Reshaping a minibinder for a Roadblock/LC7 protein

The target, a Roadblock/LC7 family protein from Campylobacterota: MIEFDQAMKRLRSVNGYLGSAVLNFSGETLYMDEENTNVDIAYSASIFNDAFRMISESSLDVGFAEASLVEARTEDGHVFLVNSSGDTSGDNFSKLTTFAIFRDDGNVALAKMIMEKAVKNMSQAMKEL

The starting binder, 63 residues with three helices: MSFALWEAMTDEERHVISTGFMYGGYKARAEEKGKPYLSFAEFYAEMKARREARQARRSGVAQ

Predicted structure:
């Protein structure tokens, strides 16, 4: 049993947190938390995952690695974060992407640290299924 | 579950699996807070309706 909820639990307590999701390699949502927002988190995560993939492709086109983290600020005081496990050891099934929305006055630095660890922990759990 | 097995599934089969994972998290959070929660069937129906509404909106906007 994969414990996405447990892995994402610490992120939910970070100041400024609004919502989050986890997507698999094919873009399907495996975890969603929209309890404290009216935003359709699954839809938002899907759209921002598409943007993240385009950034990764651009990086590869210029000779660098895939994107690992994207942070963007909106004009209305929100920050979205997208983070990849980056696990490409031939097992695409275990590759995961996390998505989160925060207020820009929140602890975004801590959020990024937590997301980096969480996405790798969840990806490892996927390998064990 | 492998990449090949996942790619061979229908969209509905993939949605059942992905929604199952989402439901696990949803249920766990509700239980932690002592709150009532939907059955899987009810949750799946709501997620399906939201996906279909989003898809219809995208297709209709093309016109």
């Amino acid at each position: 049993m994969i414990e996405f909820d447990q892995a994402m639990k610490r992120l939910r307590s970070v100041n400024g947190y609004l919502g989050s999701a986890v997507l698999n390699f094919s873009g399907e949502t495996l975890y969603m938390d929209e309890e404290n927002t009216n935003v359709d988190i699954a839809y938002s995560a899907s759209i921002f995952n598409d943007a993240f993939r385009m950034i990764s492709e651009s990086s590869l086109d210029v000779g660098f690695a895939e994107a690992s983290l994207v942070e963007a600020r909106t004009e209305d005081g929100h920050v979205f974060l997208v983070n990849s496990s980056g696990d490409t050891s031939g097992d695409n099934f275990s590759k995961l992407t996390t998505f989160a929305i925060f207020r820009d006055d929140g602890n975004v630095a801590l959020a990024k640290m937590i997301m980096e660890k969480a996405v790798k922990n969840m990806s490892q759990a996927m390998k064990e299924l | 579950m492998s990449f090949a097995l996942w790619e061979a599934m229908t969209d509905e089969e993939r949605h059942v699996i992905s929604t199952g994972f989402m439901y696990g998290g949803y249920k766990a959070r509700a239980e932690e807070k002592g709150k009532p929660y939907l059955s899987f069937a009810e949750f799946y129906a709501e997620m399906k309706a939201r996906r279909e509404a989003r898809q219809a909106r995208r297709s209709g906007v093309a016109q």

The site mixed oily and charged patches. The binder's Met1, Phe3 and Trp6 settled around target Phe25 and Phe93. On its second helix, His15 and Ser18 hydrogen-bonded to target Glu28, Phe21 and Met22 covered target Leu30, and Arg29 faced target Asp5, Arg12, Asp33 and Glu35. Its third helix reached target Asp40 and Tyr43.

Nothing here was measured; every structure and every effect on binding is a prediction. In each round, a script made replacements in the current lead, the best design so far.

Round 1 combined Met1Tyr, His15Asp and Ser18Glu, and predicted affinity fell. Met1 had rested on target Phe93, while His15 and Ser18 had bonded to target Glu28. Placing acids beside that glutamate could cause repulsion, but the variant could not be positioned reliably, and no single replacement could be blamed.

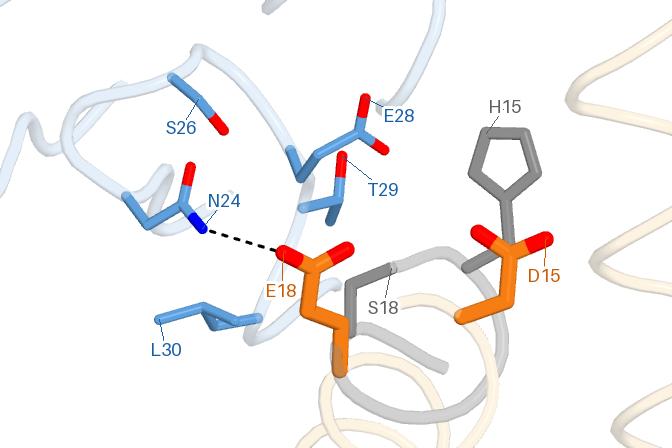
Ser18Glu and His15Asp near target Ser26, Glu28 and Leu30, with old side chains in gray, new ones in orange and target residues in blue. In every panel, a dashed line is a polar contact in that particular model; the description keeps to bonds found in a majority of the models.

Round 2 tried Gln63Arg at the binder's tail, and predicted affinity held steady. Neither side chain kept up any contact with the target, so the new charge had no evident partner. Binder Arg57 came to rest on target Tyr43, but the starting design remained the current lead.

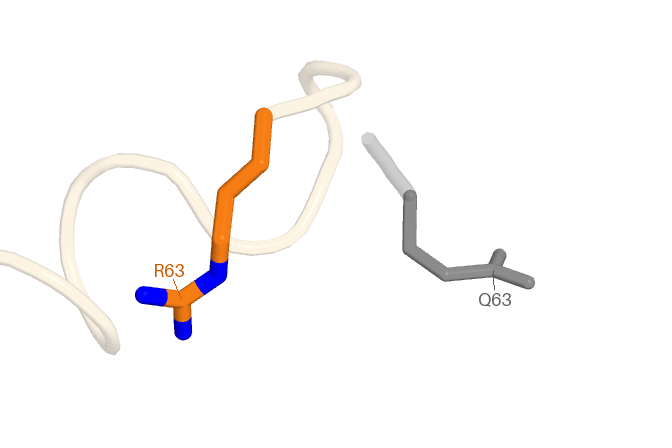
Gln63Arg, with the old binder overlaid on the new pose and no target residue near enough to draw.

In round 3, Ser2Thr left predicted affinity about the same and was not kept. Serine, in the opening loop, had no lasting contact with the target, and threonine, a methyl group larger, only grazed target Phe93.

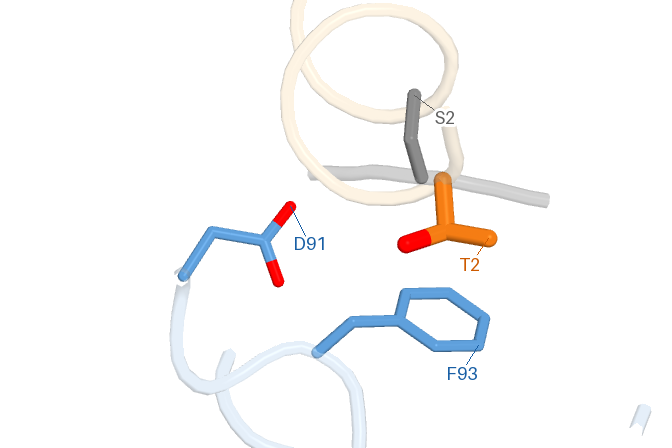
Ser2Thr beside target Asp91 and Phe93.

Round 4 brought Arg29Lys to the second helix, with little change in predicted affinity. Arginine had formed salt bridges with target Asp5, Asp33 and Glu35, lain against target Arg12 despite their shared charge, and hydrogen-bonded to the backbone of target Met32. Lysine kept the Asp33, Arg12 and Met32 contacts, suggesting that the other bridges were dispensable. Arginine stayed.

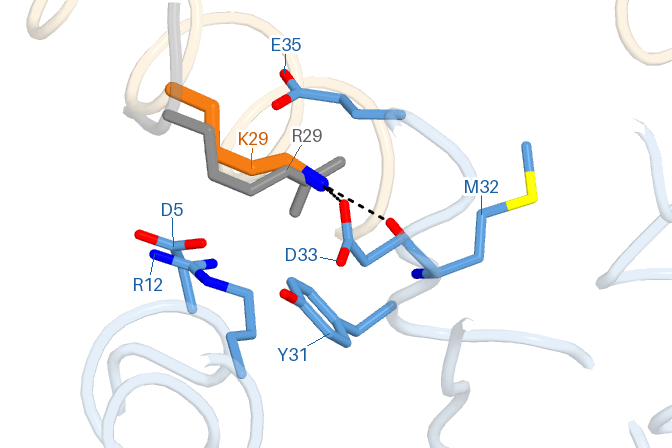
Arg29Lys among target Asp5, Arg12, Met32, Asp33 and Glu35.

Arg29Met followed in round 5, and predicted affinity again stayed level. Methionine gave up the position's salt bridges but fitted against target Arg12, Tyr31 and Asp33, while binder Lys35 paired with target Glu35. A long, flexible chain, free of repulsion from Arg12, may have compensated for the missing charge. The current lead was unchanged.

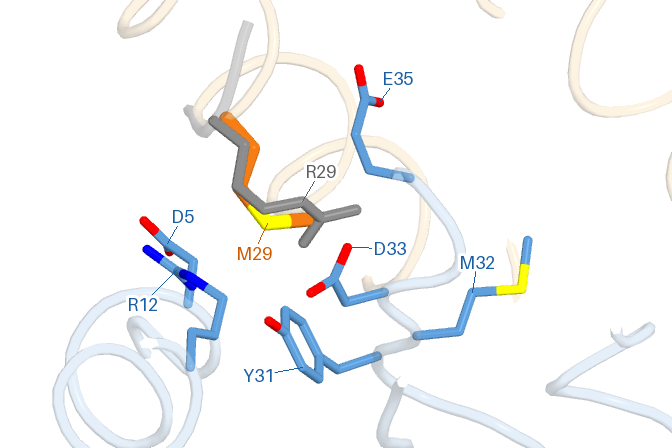
Arg29Met with target Arg12, Tyr31, Asp33 and Glu35.

Round 6 made Phe3Thr, Ser18Asn and Met22Ala together, lowering predicted affinity. Phe3 had touched target Phe25, Ser18 had bonded to target Glu28, and Met22 had stretched across target Thr29, Leu30 and Tyr31. Alanine would cover much less of that surface, but with no dependable model of the complex, the cause remained uncertain.

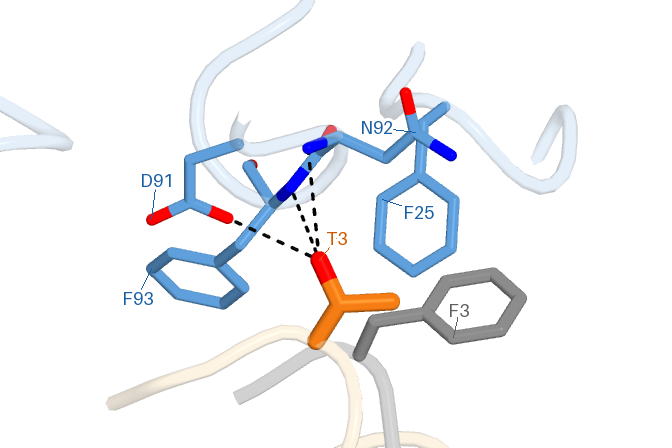
Phe3Thr near target Phe25, Asp91, Asn92 and Phe93.

Round 7 tried Phe3Thr alone, and predicted affinity rose. On the first helix, threonine preserved the contact with target Phe25 and added hydrogen bonds to target Asp91 and the backbone of Asn92 and Phe93. Its hydroxyl apparently offered this loop a partner that a phenyl ring could not. This became the current lead, and the result pointed to Ser18Asn, Met22Ala or both as the trouble in round 6.

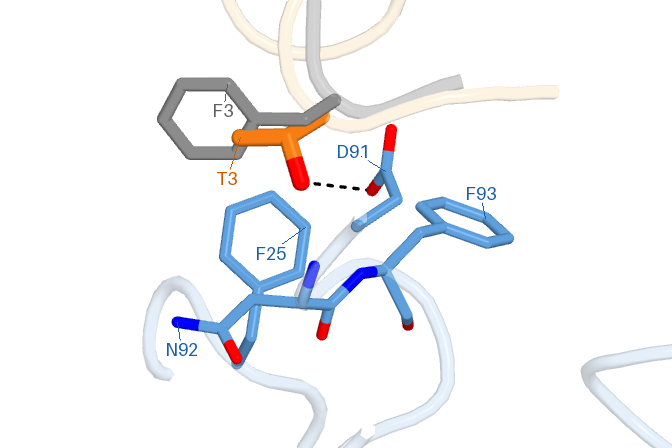
Phe3Thr with target Phe25 and the loop from Asp91 to Phe93.

With Arg29Glu in round 8, predicted affinity dropped. Glutamate formed a salt bridge with target Arg12, but it also sat near target Asp33 and Glu35, formerly partners of the binder's arginine. In this mostly acidic patch, repulsion and lost packing probably outweighed the new attraction.

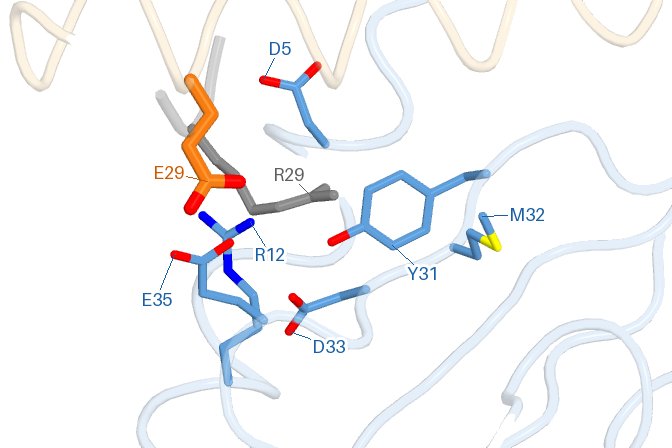
Arg29Glu among target Asp5, Arg12, Asp33 and Glu35.

Round 9 grouped Ser2Gly, Arg29Ala and Glu32Asp, and predicted affinity declined. Glycine still brushed target Phe93, and aspartate kept the salt bridge from position 32 to target Lys9. Alanine, however, lost arginine's network and scarcely reached target Asp5. That seemed the likeliest cause, although it was not isolated, and binder Met1, Thr3 and Arg50 also lost contacts.

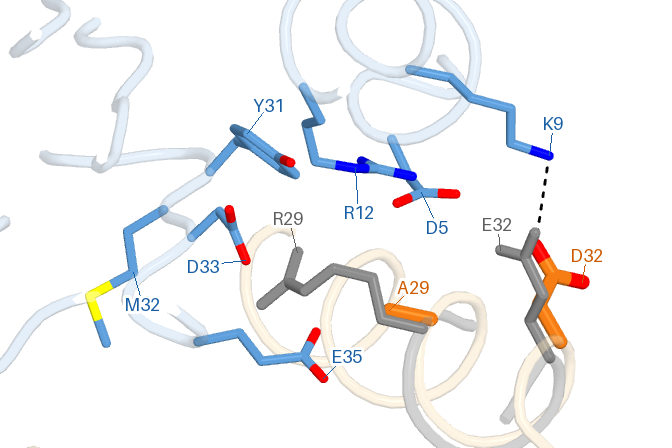
Arg29Ala and Glu32Asp facing target Asp5, Lys9, Arg12 and Asp33.

Arg57Trp, on the third helix, made no real difference to predicted affinity in round 10 and was set aside. Arginine had leaned on target Tyr43, whereas tryptophan only skimmed it, and binder Arg58 lost a hydrogen bond to target Ser46. Putting aromatic rings near each other did not ensure close packing.

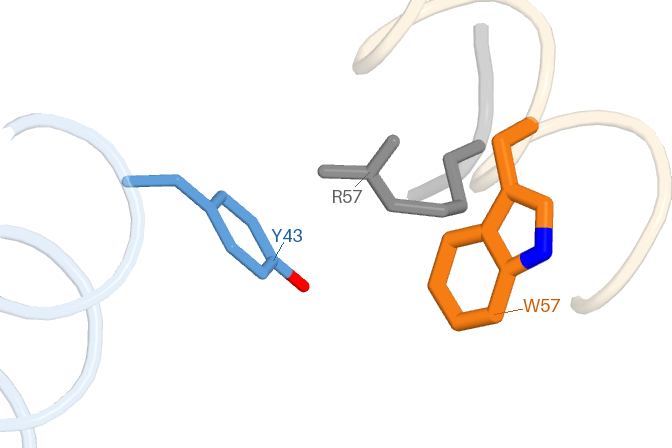
Arg57Trp next to target Tyr43.

Round 11 introduced Ala28His on the second helix, and predicted affinity hardly moved. Histidine hydrogen-bonded to target Asp5, which alanine had only just reached. Such a bond may gain little when it merely replaces bonds to water. Alanine stayed.

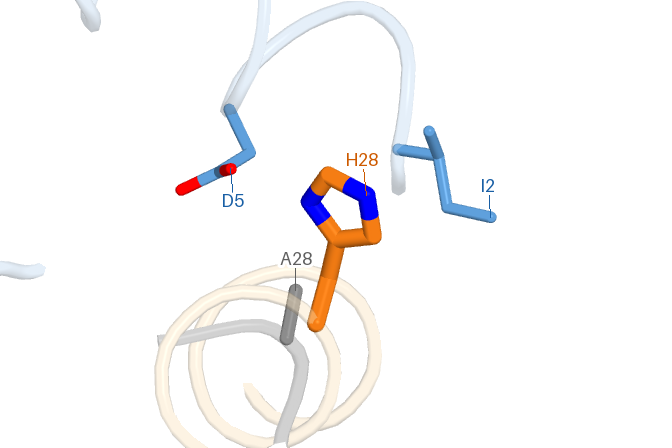
Ala28His near target Ile2 and Asp5.

In round 12 the replacement was Glu32Trp, and predicted affinity fell sharply. Glutamate, late in the second helix, had paired with target Lys9 despite lying near target Asp5. A bulky, neutral ring could not supply that salt bridge, but no trustworthy pose emerged to explain the size of the fall.

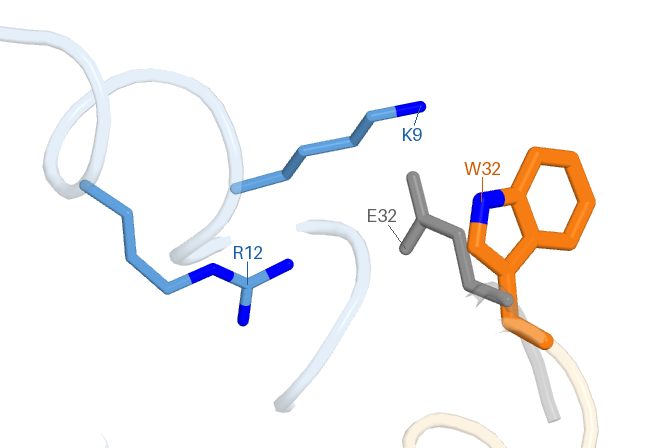
Glu32Trp beside target Lys9 and Arg12.

Ser18Arg sent predicted affinity down in round 13. Arginine traded serine's hydrogen bond to target Glu28 for a salt bridge and pressed against target Glu28 and Leu30. Meanwhile, binder Trp6 lost its hold on target Ser26 and Glu28, and Thr3 lost its bond to the backbone of target Phe93. The larger side chain seemed to gain contacts at its neighbors' expense.

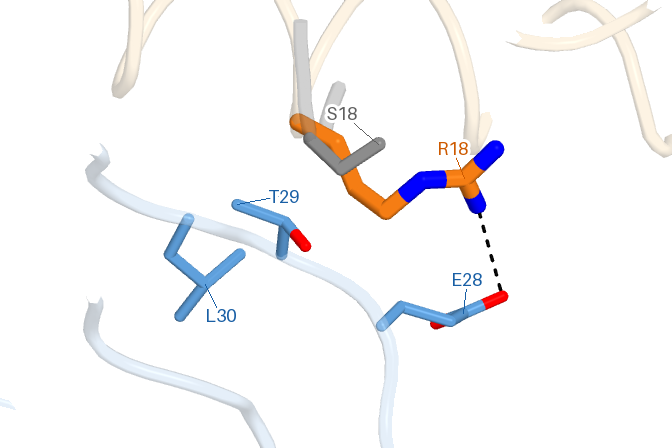
Ser18Arg with target Glu28, Thr29 and Leu30.

Round 14 tested Arg54Gln on the third helix, and predicted affinity climbed. Arginine had bridged to target Asp40 in the starting design, but in the current lead it only lay against target Tyr43. Glutamine kept that packing and hydrogen-bonded to the backbone of target Ala42, so the shorter, neutral amide plausibly fitted better. It was carried forward with Phe3Thr.

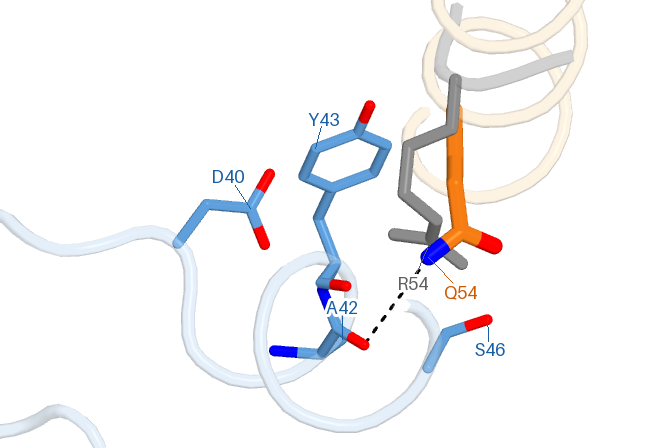
Arg54Gln near target Asp40, Ala42, Tyr43 and Ser46.

After Met1Phe in round 15, predicted affinity was essentially unchanged. Both side chains rested on target Phe93, suggesting that either oily group could serve, although methionine's backbone hydrogen bond with target Leu129 disappeared. Methionine was retained.

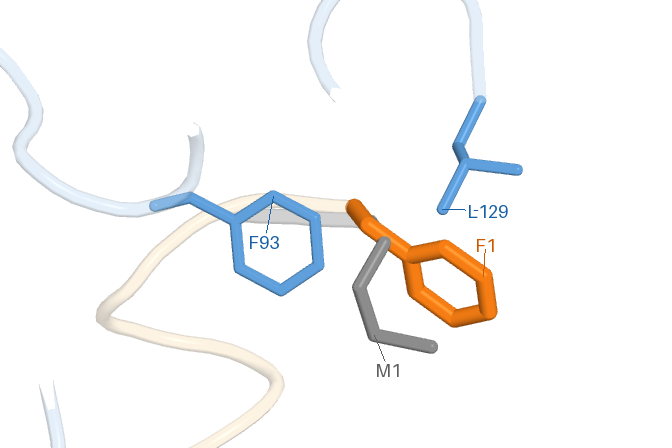
Met1Phe beside target Phe93 and Leu129.

Round 16 combined Leu5Thr, Ser18Ala and Ala56Leu, and predicted affinity rose. Positions 5 and 56, on the first and third helices, had no persistent target contact before or after. Ala18 nestled against target Glu28 in place of serine's hydrogen bond, and binder Phe21 shifted from target Ile2 to target Met1, gaining a backbone hydrogen bond. A small residue at 18 may have helped the helix settle, but its effect was not separated from the others. All three entered the current lead.

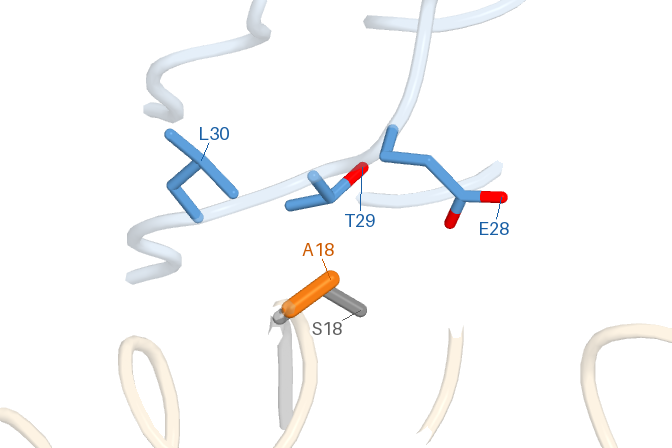
Ser18Ala with target Glu28, Thr29 and Leu30.

Arg29Tyr lowered predicted affinity in round 17. Of arginine's partners, tyrosine kept only target Glu35, without the salt bridge, and binder Phe21 lost contact with target Met1 and Met126. The rigid ring probably could not follow the path beside target Arg12 that arginine, lysine and methionine had taken.

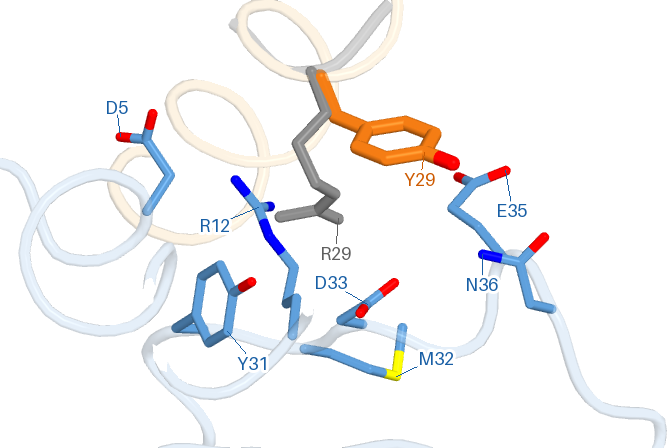
Arg29Tyr among target Arg12, Asp33, Glu35 and Asn36.

Round 18 joined Ser2Thr, Glu7Leu and Ala41Asp, leaving predicted affinity about where it was. Position 2 still grazed target Asp91 and Phe93, leucine on the first helix met target Phe25 as glutamate had, and position 41, on the third helix, stayed out of the interface. The contacts changed little, and none of these replacements was kept.

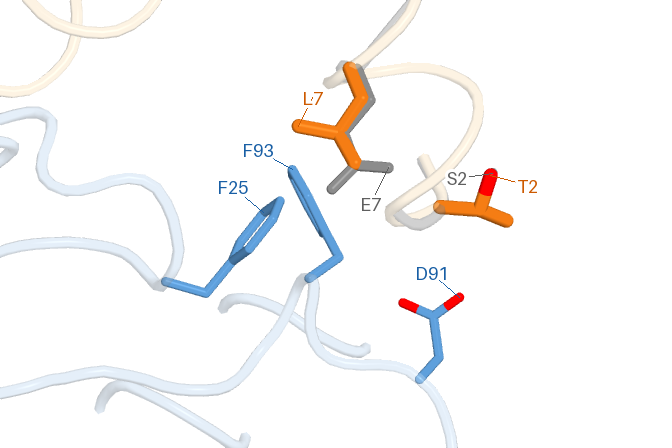
Glu7Leu and Ser2Thr near target Phe25, Asp91 and Phe93.

The best design overall came from round 16. It carried Phe3Thr, Leu5Thr, Ser18Ala, Arg54Gln and Ala56Leu, with a confidently modelled interface and a predicted affinity far above that of the start.

Its sequence: MSTATWEAMTDEERHVIATGFMYGGYKARAEEKGKPYLSFAEFYAEMKARREAQQLRRSGVAQ

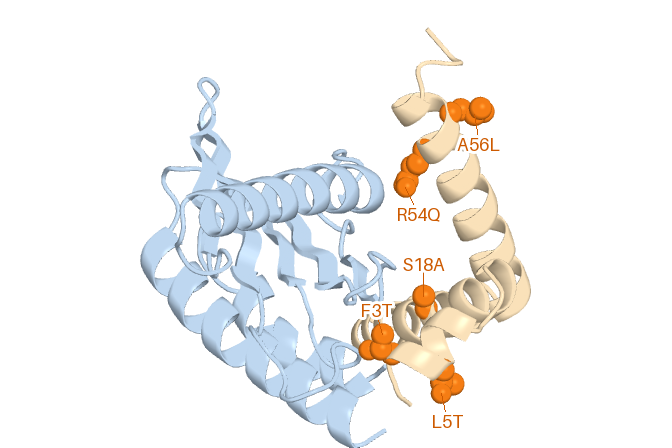
The whole final complex, with the target in pale blue, the binder in pale orange and side chains that differ from the start as orange spheres.

Taken together, the predictions favored threonine at binder position 3, where it could touch target Phe25 while bonding to the loop from Asp91 to Phe93. They favored glutamine at 54, against target Tyr43, and a small residue at 18, with alanine the apparent preference. Position 29 suited a long, flexible side chain, whether arginine, lysine or methionine, and position 32 appeared to need an acid facing target Lys9.

The rest of the modelled interface relied on binder Trp6, Phe21 and Met22 for hydrophobic packing, His15 for a hydrogen bond to target Glu28, and Lys33, Arg50 and Arg58 for salt bridges to target acids, although none of these was varied alone. The predictions argued against glutamate or tyrosine at 29, arginine at 18 and especially tryptophan at 32. Less certainly, since the evidence came from combined replacements, they also disfavored alanine at 22 or 29 and acids beside target Glu28.